# Shaping a nanobody against a DUF1844 domain-containing protein

A phenylalanine projects from a helix of the target, a DUF1844 domain-containing protein from the FCB group. Together with a nearby methionine and valine, its ring forms a nonpolar strip bordered by charged side chains.

Target sequence: MAEETLSNEQQTELLFMQLVMMFQGMAMQQLGKVMNPMTQKVERDLGQAKNFIDLLSMLEAKTKGNLTDNEEKLLQQSLFDLRMNYVDEMKKADSPEESSESAENAEPKAPADTEETTESETTEGEDSAS

Starting nanobody sequence: QVQLVESGGGLVQAGGSLRLSCAASGSIKRVYIMGWYRQAPGKQREVVATSNSRGLTKYADSVKGRFTISRDNDKNTVDLQMNNLKPEDTADYYCRALIESRFGEWGSYWGQGTQVTVSS

Folding the sequences together gives this model.
Amino acid sequence: MAEETLSNEQQTELLFMQLVMMFQGMAMQQLGKVMNPMTQKVERDLGQAKNFIDLLSMLEAKTKGNLTDNEEKLLQQSLFDLRMNYVDEMKKADSPEESSESAENAEPKAPADTEETTESETTEGEDSAS
Amino acid sequence: QVQLVESGGGLVQAGGSLRLSCAASGSIKRVYIMGWYRQAPGKQREVVATSNSRGLTKYADSVKGRFTISRDNDKNTVDLQMNNLKPEDTADYYCRALIESRFGEWGSYWGQGTQVTVSS
């Protein structure tokens, strides 16, 4: 059938989105959120996680004004989630917990990211354009 | 060093409206995400609405259709327009921002909070 063949633009869109998903996955591995399937271990290296997020940030900058709506949506959602996760993991590193001054009780008005579990309730109303 | 300054809280009748505002200042290279969180007495802090710099917005289910977050990237401000307020919206509201410093370090910052009280 005629629609079984992707256009060059559709194929390029798919490849771009695959690239974004690959870097997102690598960043998530280094955030300690995903097991490395080759080692069967959860790895965590926040410096490497930031490097993968910075690569996506570079991709955002170099592609500004040249992405399809689907590409833009995926990239922006990936960066949003990765940056929020990175800050949460940085906070764990600063408060290794182990019981000590875990909570930044100093600012009870500024809790230590107890809100990340609520991202599922903040579905966008699809005002994605603009 | 980064500072968030909130304004706009107060007492309002149910069904009324308030607009909260928050401005980030200091040594900022980029503000990636700004948002509003709230904490009612005896409850855990919860996210209300967040926005990135490219128009991606997220809302808690309890406020969809009533609250609108908007952001001014040039002023590093985020506003929360709260319409059709209910007594359940009574809480301390906190601005939060995820910011890249001039040296590429990322941090999460909070404002001091502003009280919103909705009387029935």

All complexes were modeled, and the binding outcomes are predictions drawn from them, not measurements. Numbering is sequential along each chain and follows no antibody scheme.

That phenylalanine, Phe80, initially lay against binder Ile33, Thr50, Leu56 and Lys58. Each design was made from the template, meaning the best design so far, and compared with it.

## Thr57Asn and Gly104Glu

Binder Thr57 in CDR2 had no steady target contact, and Gly104 in CDR3 only grazed target Lys50. In the model, Thr57Asn with Gly104Glu appeared to worsen binding. Neither new residue engaged the target, but the pose shifted and brought binder Arg30 near target Arg83. Repulsion between these positive charges may have contributed.

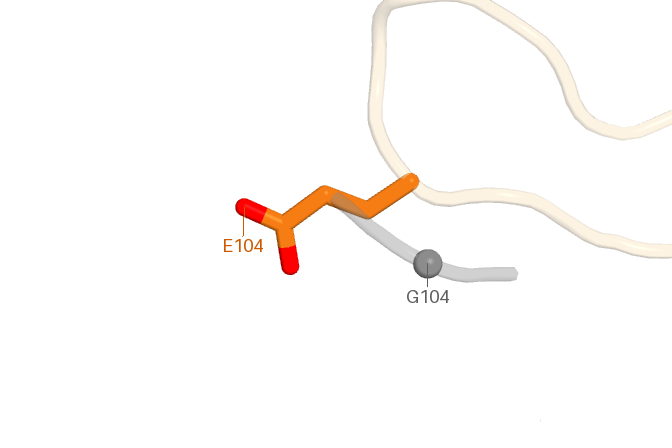
Gly104Glu is shown with the old residue gray and the new orange; target residues, blue in close-ups, are too distant to appear. These views use one predicted model apiece and draw its polar contacts as dashes; some don't hold up in repeat predictions, and the text doesn't count them.

## Lys58Arg and Leu98Ile

Binder Lys58 in CDR2 rested on target Phe80 and formed a salt bridge with Asp81, while Leu98 in CDR3 touched target Arg83 and Val87. Applied together, Lys58Arg and Leu98Ile were predicted to favor binding, and this design became the template.

Arg58 kept both of lysine's contacts, and Ile98 now met target Met84 and Val87. Isoleucine branches closer to the backbone and may have suited the nonpolar strip better, although this comparison could not separate the two mutations.

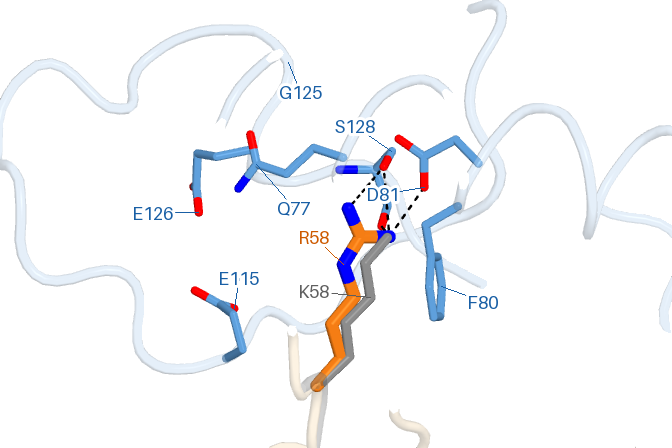
Lys58Arg is shown with target Gln77, Phe80 and Asp81.

## Ile33Phe and Arg58Tyr

Binder Ile33 in CDR1 sat against target Phe80 and Met84, and binder Arg58 spanned Phe80 and Asp81. Relative to the template, Ile33Phe with Arg58Tyr seemed to strongly disfavor complex formation in the model. No reliable pose emerged, so contacts could not be read. Crowding at position 33 and loss of charge at 58 were both plausible causes.

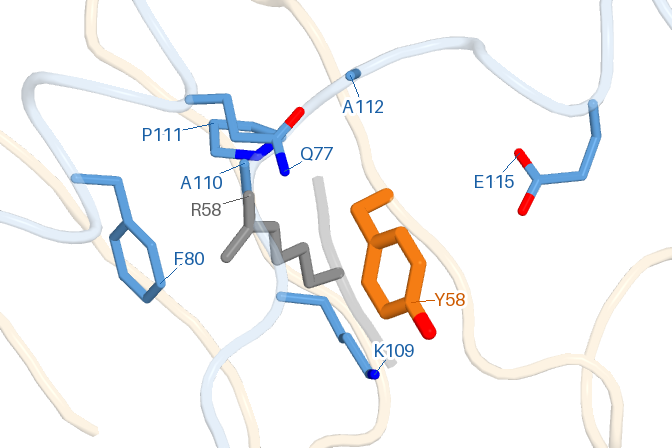
Arg58Tyr is shown with target Gln77 and Phe80.

## Arg58Leu

Binder Arg58 offered target Phe80 a packing surface and Asp81 an opposite charge. Arg58Leu alone yielded a looser predicted binder. Leucine still touched Phe80, but the salt bridge was gone, and binder Leu56 lost contact with target Gln77. Nonpolar contact alone was apparently a poor substitute for a side chain that also reached the acid.

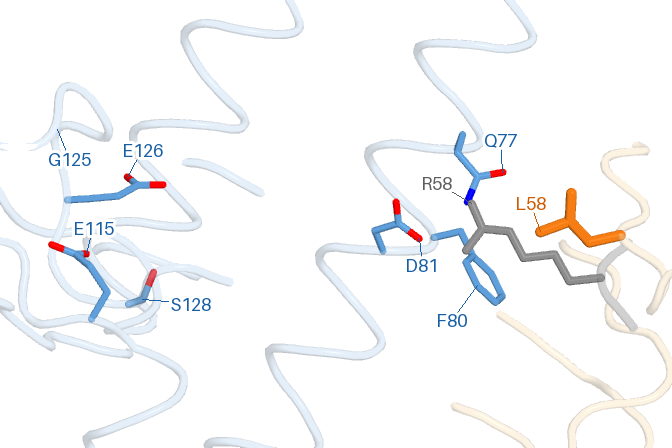
Arg58Leu appears beside target Gln77, Phe80 and Asp81.

## Ser51Asp

Binder Ser51 in CDR2 made no lasting target contact. The computed verdict on Ser51Asp was a loss. Aspartate made none either, but binder Arg30 again approached target Arg83 in a shifted pose. The effect was probably indirect, perhaps through a change in loop shape.

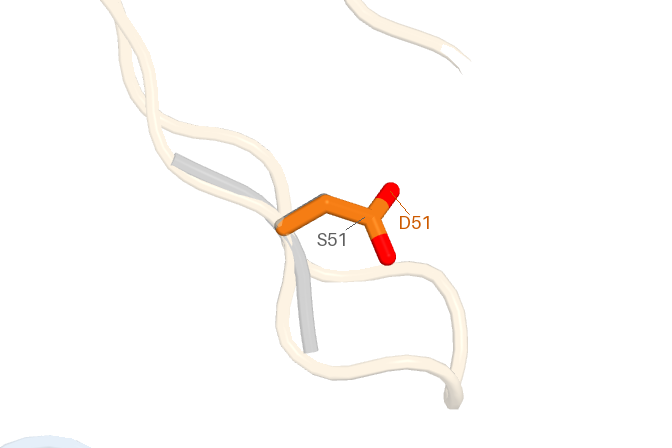
Ser51Asp is shown with no target residue near enough to draw.

## Arg58Gln and Tyr59Glu

Binder Arg58 engaged target Phe80 and Asp81, whereas its neighbor Tyr59 had no steady partner on the target. Arg58Gln with Tyr59Glu left the nanobody worse at binding in the model. Gln58 traded both contacts for a hydrogen bond to target Gln77, and Glu59 remained unengaged. The neutral amide probably failed to replace what arginine supplied, though the added acid could also have mattered.

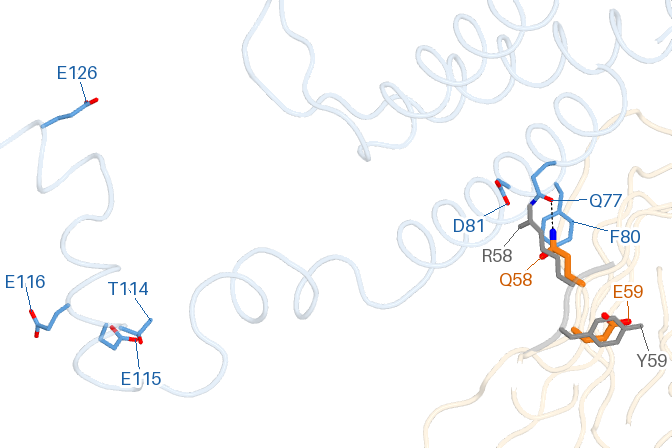
Arg58Gln and Tyr59Glu are shown with target Gln77, Phe80 and Asp81.

## Trp106Ile

Binder Trp106 in CDR3 spread across target Lys50, Ile53, Arg83, Tyr86 and Val87. Applied to the template, Trp106Ile favored predicted binding and was carried forward.

Isoleucine retained only Lys50 and Tyr86, so the contacts alone did not explain the gain. One possibility is that removing the bulky indole let the rest of the binder settle more comfortably against the helices.

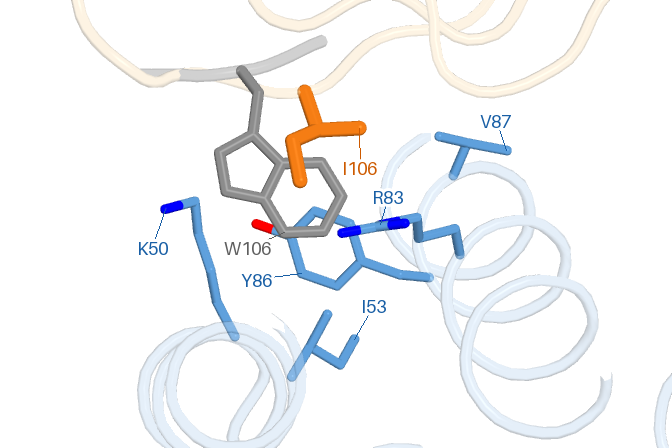
Trp106Ile appears among target Lys50, Ile53, Arg83, Tyr86 and Val87.

## Ile33Tyr and Ile106Val

Binder Ile33 touched target Phe80 and Met84, and binder Ile106 touched Lys50 and Tyr86. Ile33Tyr with Ile106Val was predicted to disfavor complex formation sharply. The binder could not be placed with confidence. As this had also happened with Ile33Phe, an aromatic ring at 33 was a likely cause, but the shorter side chain at 106 could have shared the blame.

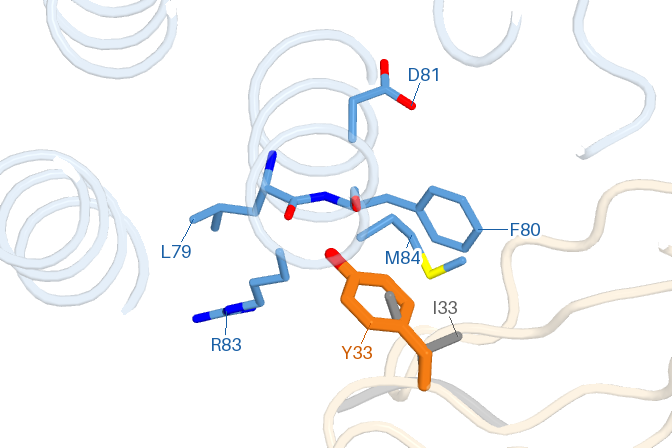
Ile33Tyr is shown with target Phe80, Arg83 and Met84.

## Arg54His and Arg58Thr

Binder Arg54 in CDR2 formed salt bridges with target Glu60 and Glu72 and leaned on Gln76; binder Arg58 contacted Phe80 and Asp81. Arg54His with Arg58Thr yielded a far looser predicted binder. His54 stayed against Gln76 and hydrogen-bonded to it and to Glu60, while Thr58 merely brushed Phe80. The new hydrogen bonds apparently could not make up for removing long, positive side chains from an acidic surface.

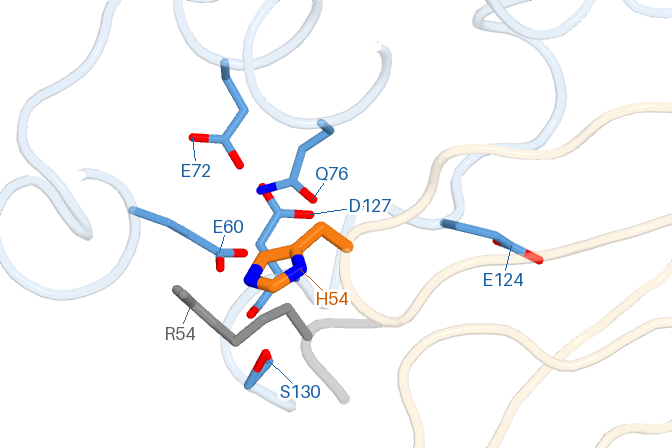
Arg54His is shown with target Glu60, Glu72 and Gln76.

## Arg96Tyr and Ile106Leu

In the binder's CDR3, Arg96 paired with target Asp88, and Ile106 rested on target Lys50 and Tyr86. For Arg96Tyr with Ile106Leu, the computed verdict was neutral, and the template stayed. Tyr96 gave up the salt bridge and met target Met84, while Leu106 touched Arg83 and Tyr86. New packing may have offset the lost charge pair, or that pair may have contributed little.

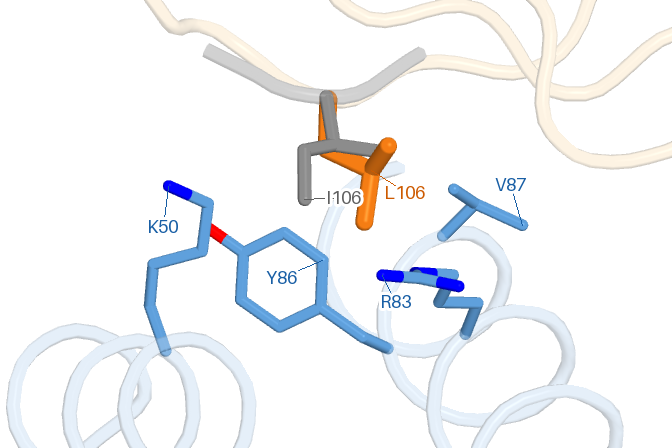
Ile106Leu appears with target Lys50, Arg83, Tyr86 and Val87.

## Tyr32Val and Tyr59Ala

Binder Tyr32 in CDR1 lay against target Arg83, while binder Tyr59 lacked a stable target contact. In the model, Tyr32Val with Tyr59Ala appeared to weaken binding. Val32 still touched Arg83 and Ala59 found no partner, so the contacts offered no clear explanation. A flat ring may cover arginine better than valine does, or Tyr59 may have supported CDR2.

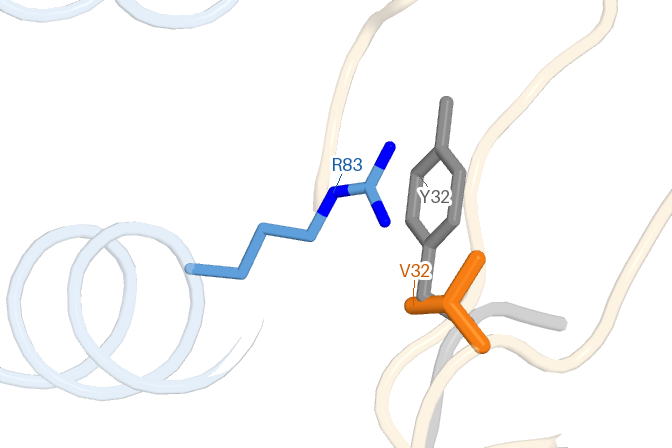
Tyr32Val is shown beside target Arg83.

## Gly107Leu and Ser108Ala

In the binder's CDR3, Gly107 skimmed target Val87 and Ser108 sat against it. Together, Gly107Leu and Ser108Ala were predicted to favor binding, and both entered the template.

Leu107 still made only glancing contact, and Ala108 stayed on Val87. The gain came even though binder Arg54 lost its salt bridge to target Glu60. Alanine may have matched the nonpolar valine better than serine did, or replacing glycine may have stiffened the loop.

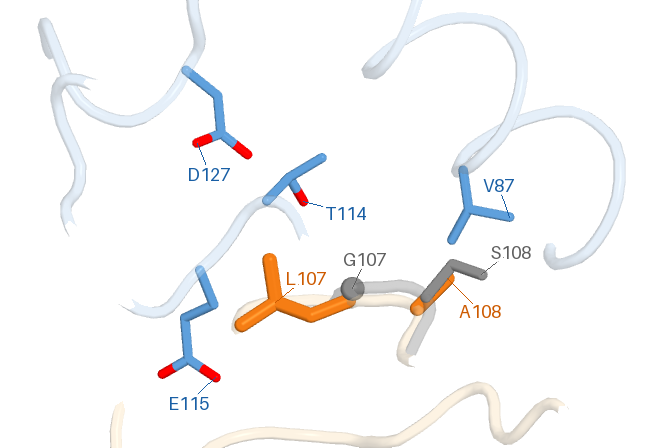
Gly107Leu and Ser108Ala are shown with target Val87.

## Ile33Arg and Gly104Asn

Binder Ile33 contacted target Phe80 and Met84, and binder Gly104 now made a backbone hydrogen bond to target Lys50. Relative to the template, Ile33Arg with Gly104Asn seemed to greatly disfavor the modeled complex. No dependable pose was found. A long, charged side chain probably fitted the nonpolar strip poorly, although losing glycine could also have distorted CDR3.

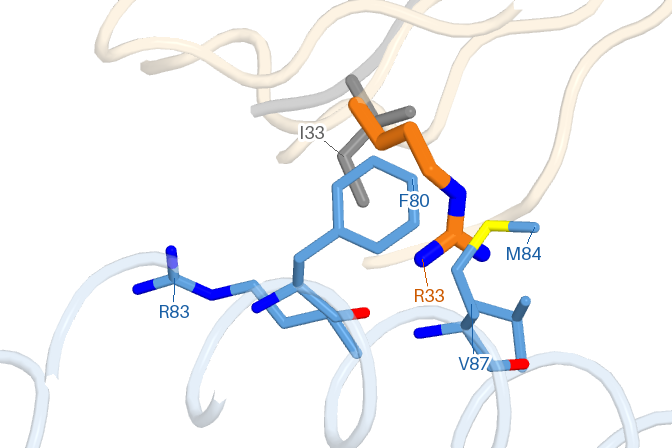
Ile33Arg appears with target Phe80, Arg83, Met84 and Val87.

## Ile106Tyr

Binder Ile106 lay against target Lys50 and Tyr86. Ile106Tyr yielded a looser binder in the prediction. Yet tyrosine kept those contacts, added target Ile53 and Arg83, and hydrogen-bonded to Ser57 and Arg83. Binder Arg54 even regained target Glu60. As with tryptophan, wider contact did not mean better predicted binding, which suggested that a large ring here carried a cost in overall fit.

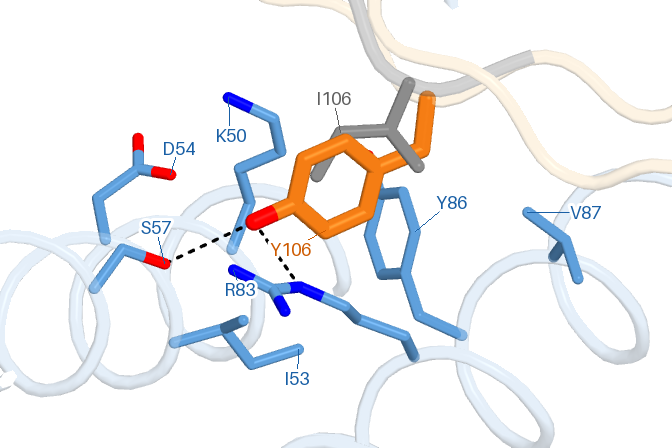
Ile106Tyr is shown among target Lys50, Ile53, Ser57, Arg83 and Tyr86.

## Tyr32Phe

Binder Tyr32 rested on target Arg83, and Tyr32Phe removed only its hydroxyl. The predicted verdict was roughly neutral, so tyrosine stayed. Phenylalanine preserved the contact, suggesting that the hydroxyl added little.

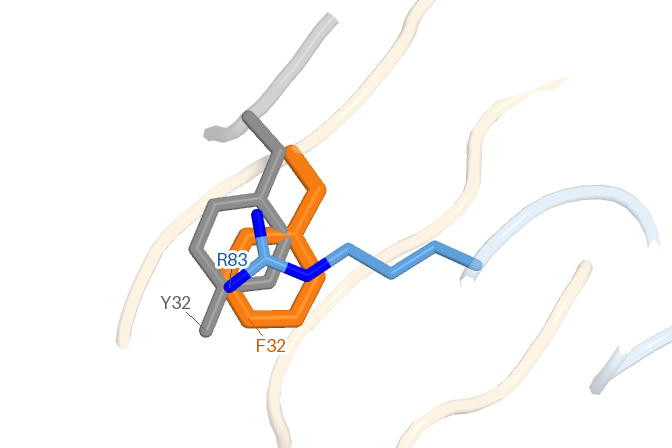
Tyr32Phe is shown beside target Arg83.

## Arg58Lys

Binder Arg58 still engaged target Phe80 and Asp81. In the model, Arg58Lys appeared to leave binding no better or worse, and arginine was retained. Lysine made the same contacts, so either long, positive side chain seemed adequate. This pointed to Leu98Ile as the likelier source of the earlier paired gain, though the template had changed since then.

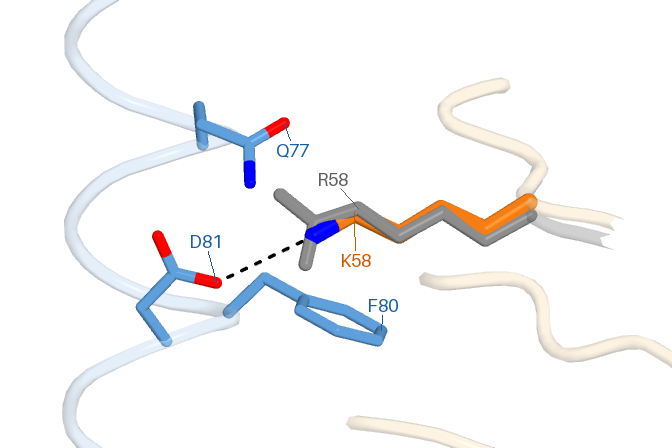
Arg58Lys appears with target Gln77, Phe80 and Asp81.

## Lys58Arg, Leu98Ile, Trp106Ile, Gly107Leu and Ser108Ala together

The best design overall carried these five mutations. It was predicted to bind far better than the starting nanobody, and its interface was modeled with confidence.

Final sequence: QVQLVESGGGLVQAGGSLRLSCAASGSIKRVYIMGWYRQAPGKQREVVATSNSRGLTRYADSVKGRFTISRDNDKNTVDLQMNNLKPEDTADYYCRAIIESRFGEILAYWGQGTQVTVSS

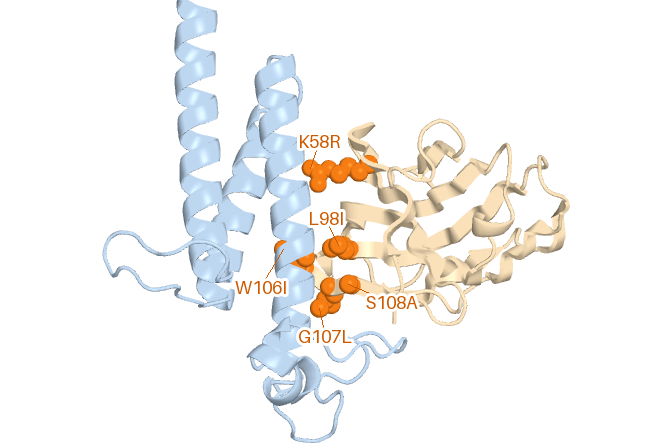
The whole final complex shows the target in pale blue and the binder in pale orange, with side chains that differ from the start as orange spheres.

## What this target wants from a binder

The predictions favored compact nonpolar side chains along target Phe80, Met84 and Val87, supplied by binder Ile33, Ile98 and Ala108, the last introduced alongside Leu107. Binder Thr50 and Leu56 also covered Phe80. At binder position 106, facing target Lys50 and Tyr86, isoleucine was preferred to tryptophan or tyrosine. At position 32, either tyrosine or phenylalanine suited target Arg83.

Around this strip, the predictions favored positive partners for the target's acids, most clearly binder Arg58 or Lys58 for Asp81, and probably binder Arg54 for Glu72. Hydrogen bonds linked binder Asn52 and Gly104 to target Gln76 and Lys50, respectively. The pairing of binder Arg96 with target Asp88 seemed replaceable.

The predictions argued against removing the charge at binder position 58 or placing aspartate at 51. They also argued against aromatic or arginine side chains at 33, although each of those was tried only alongside a second mutation.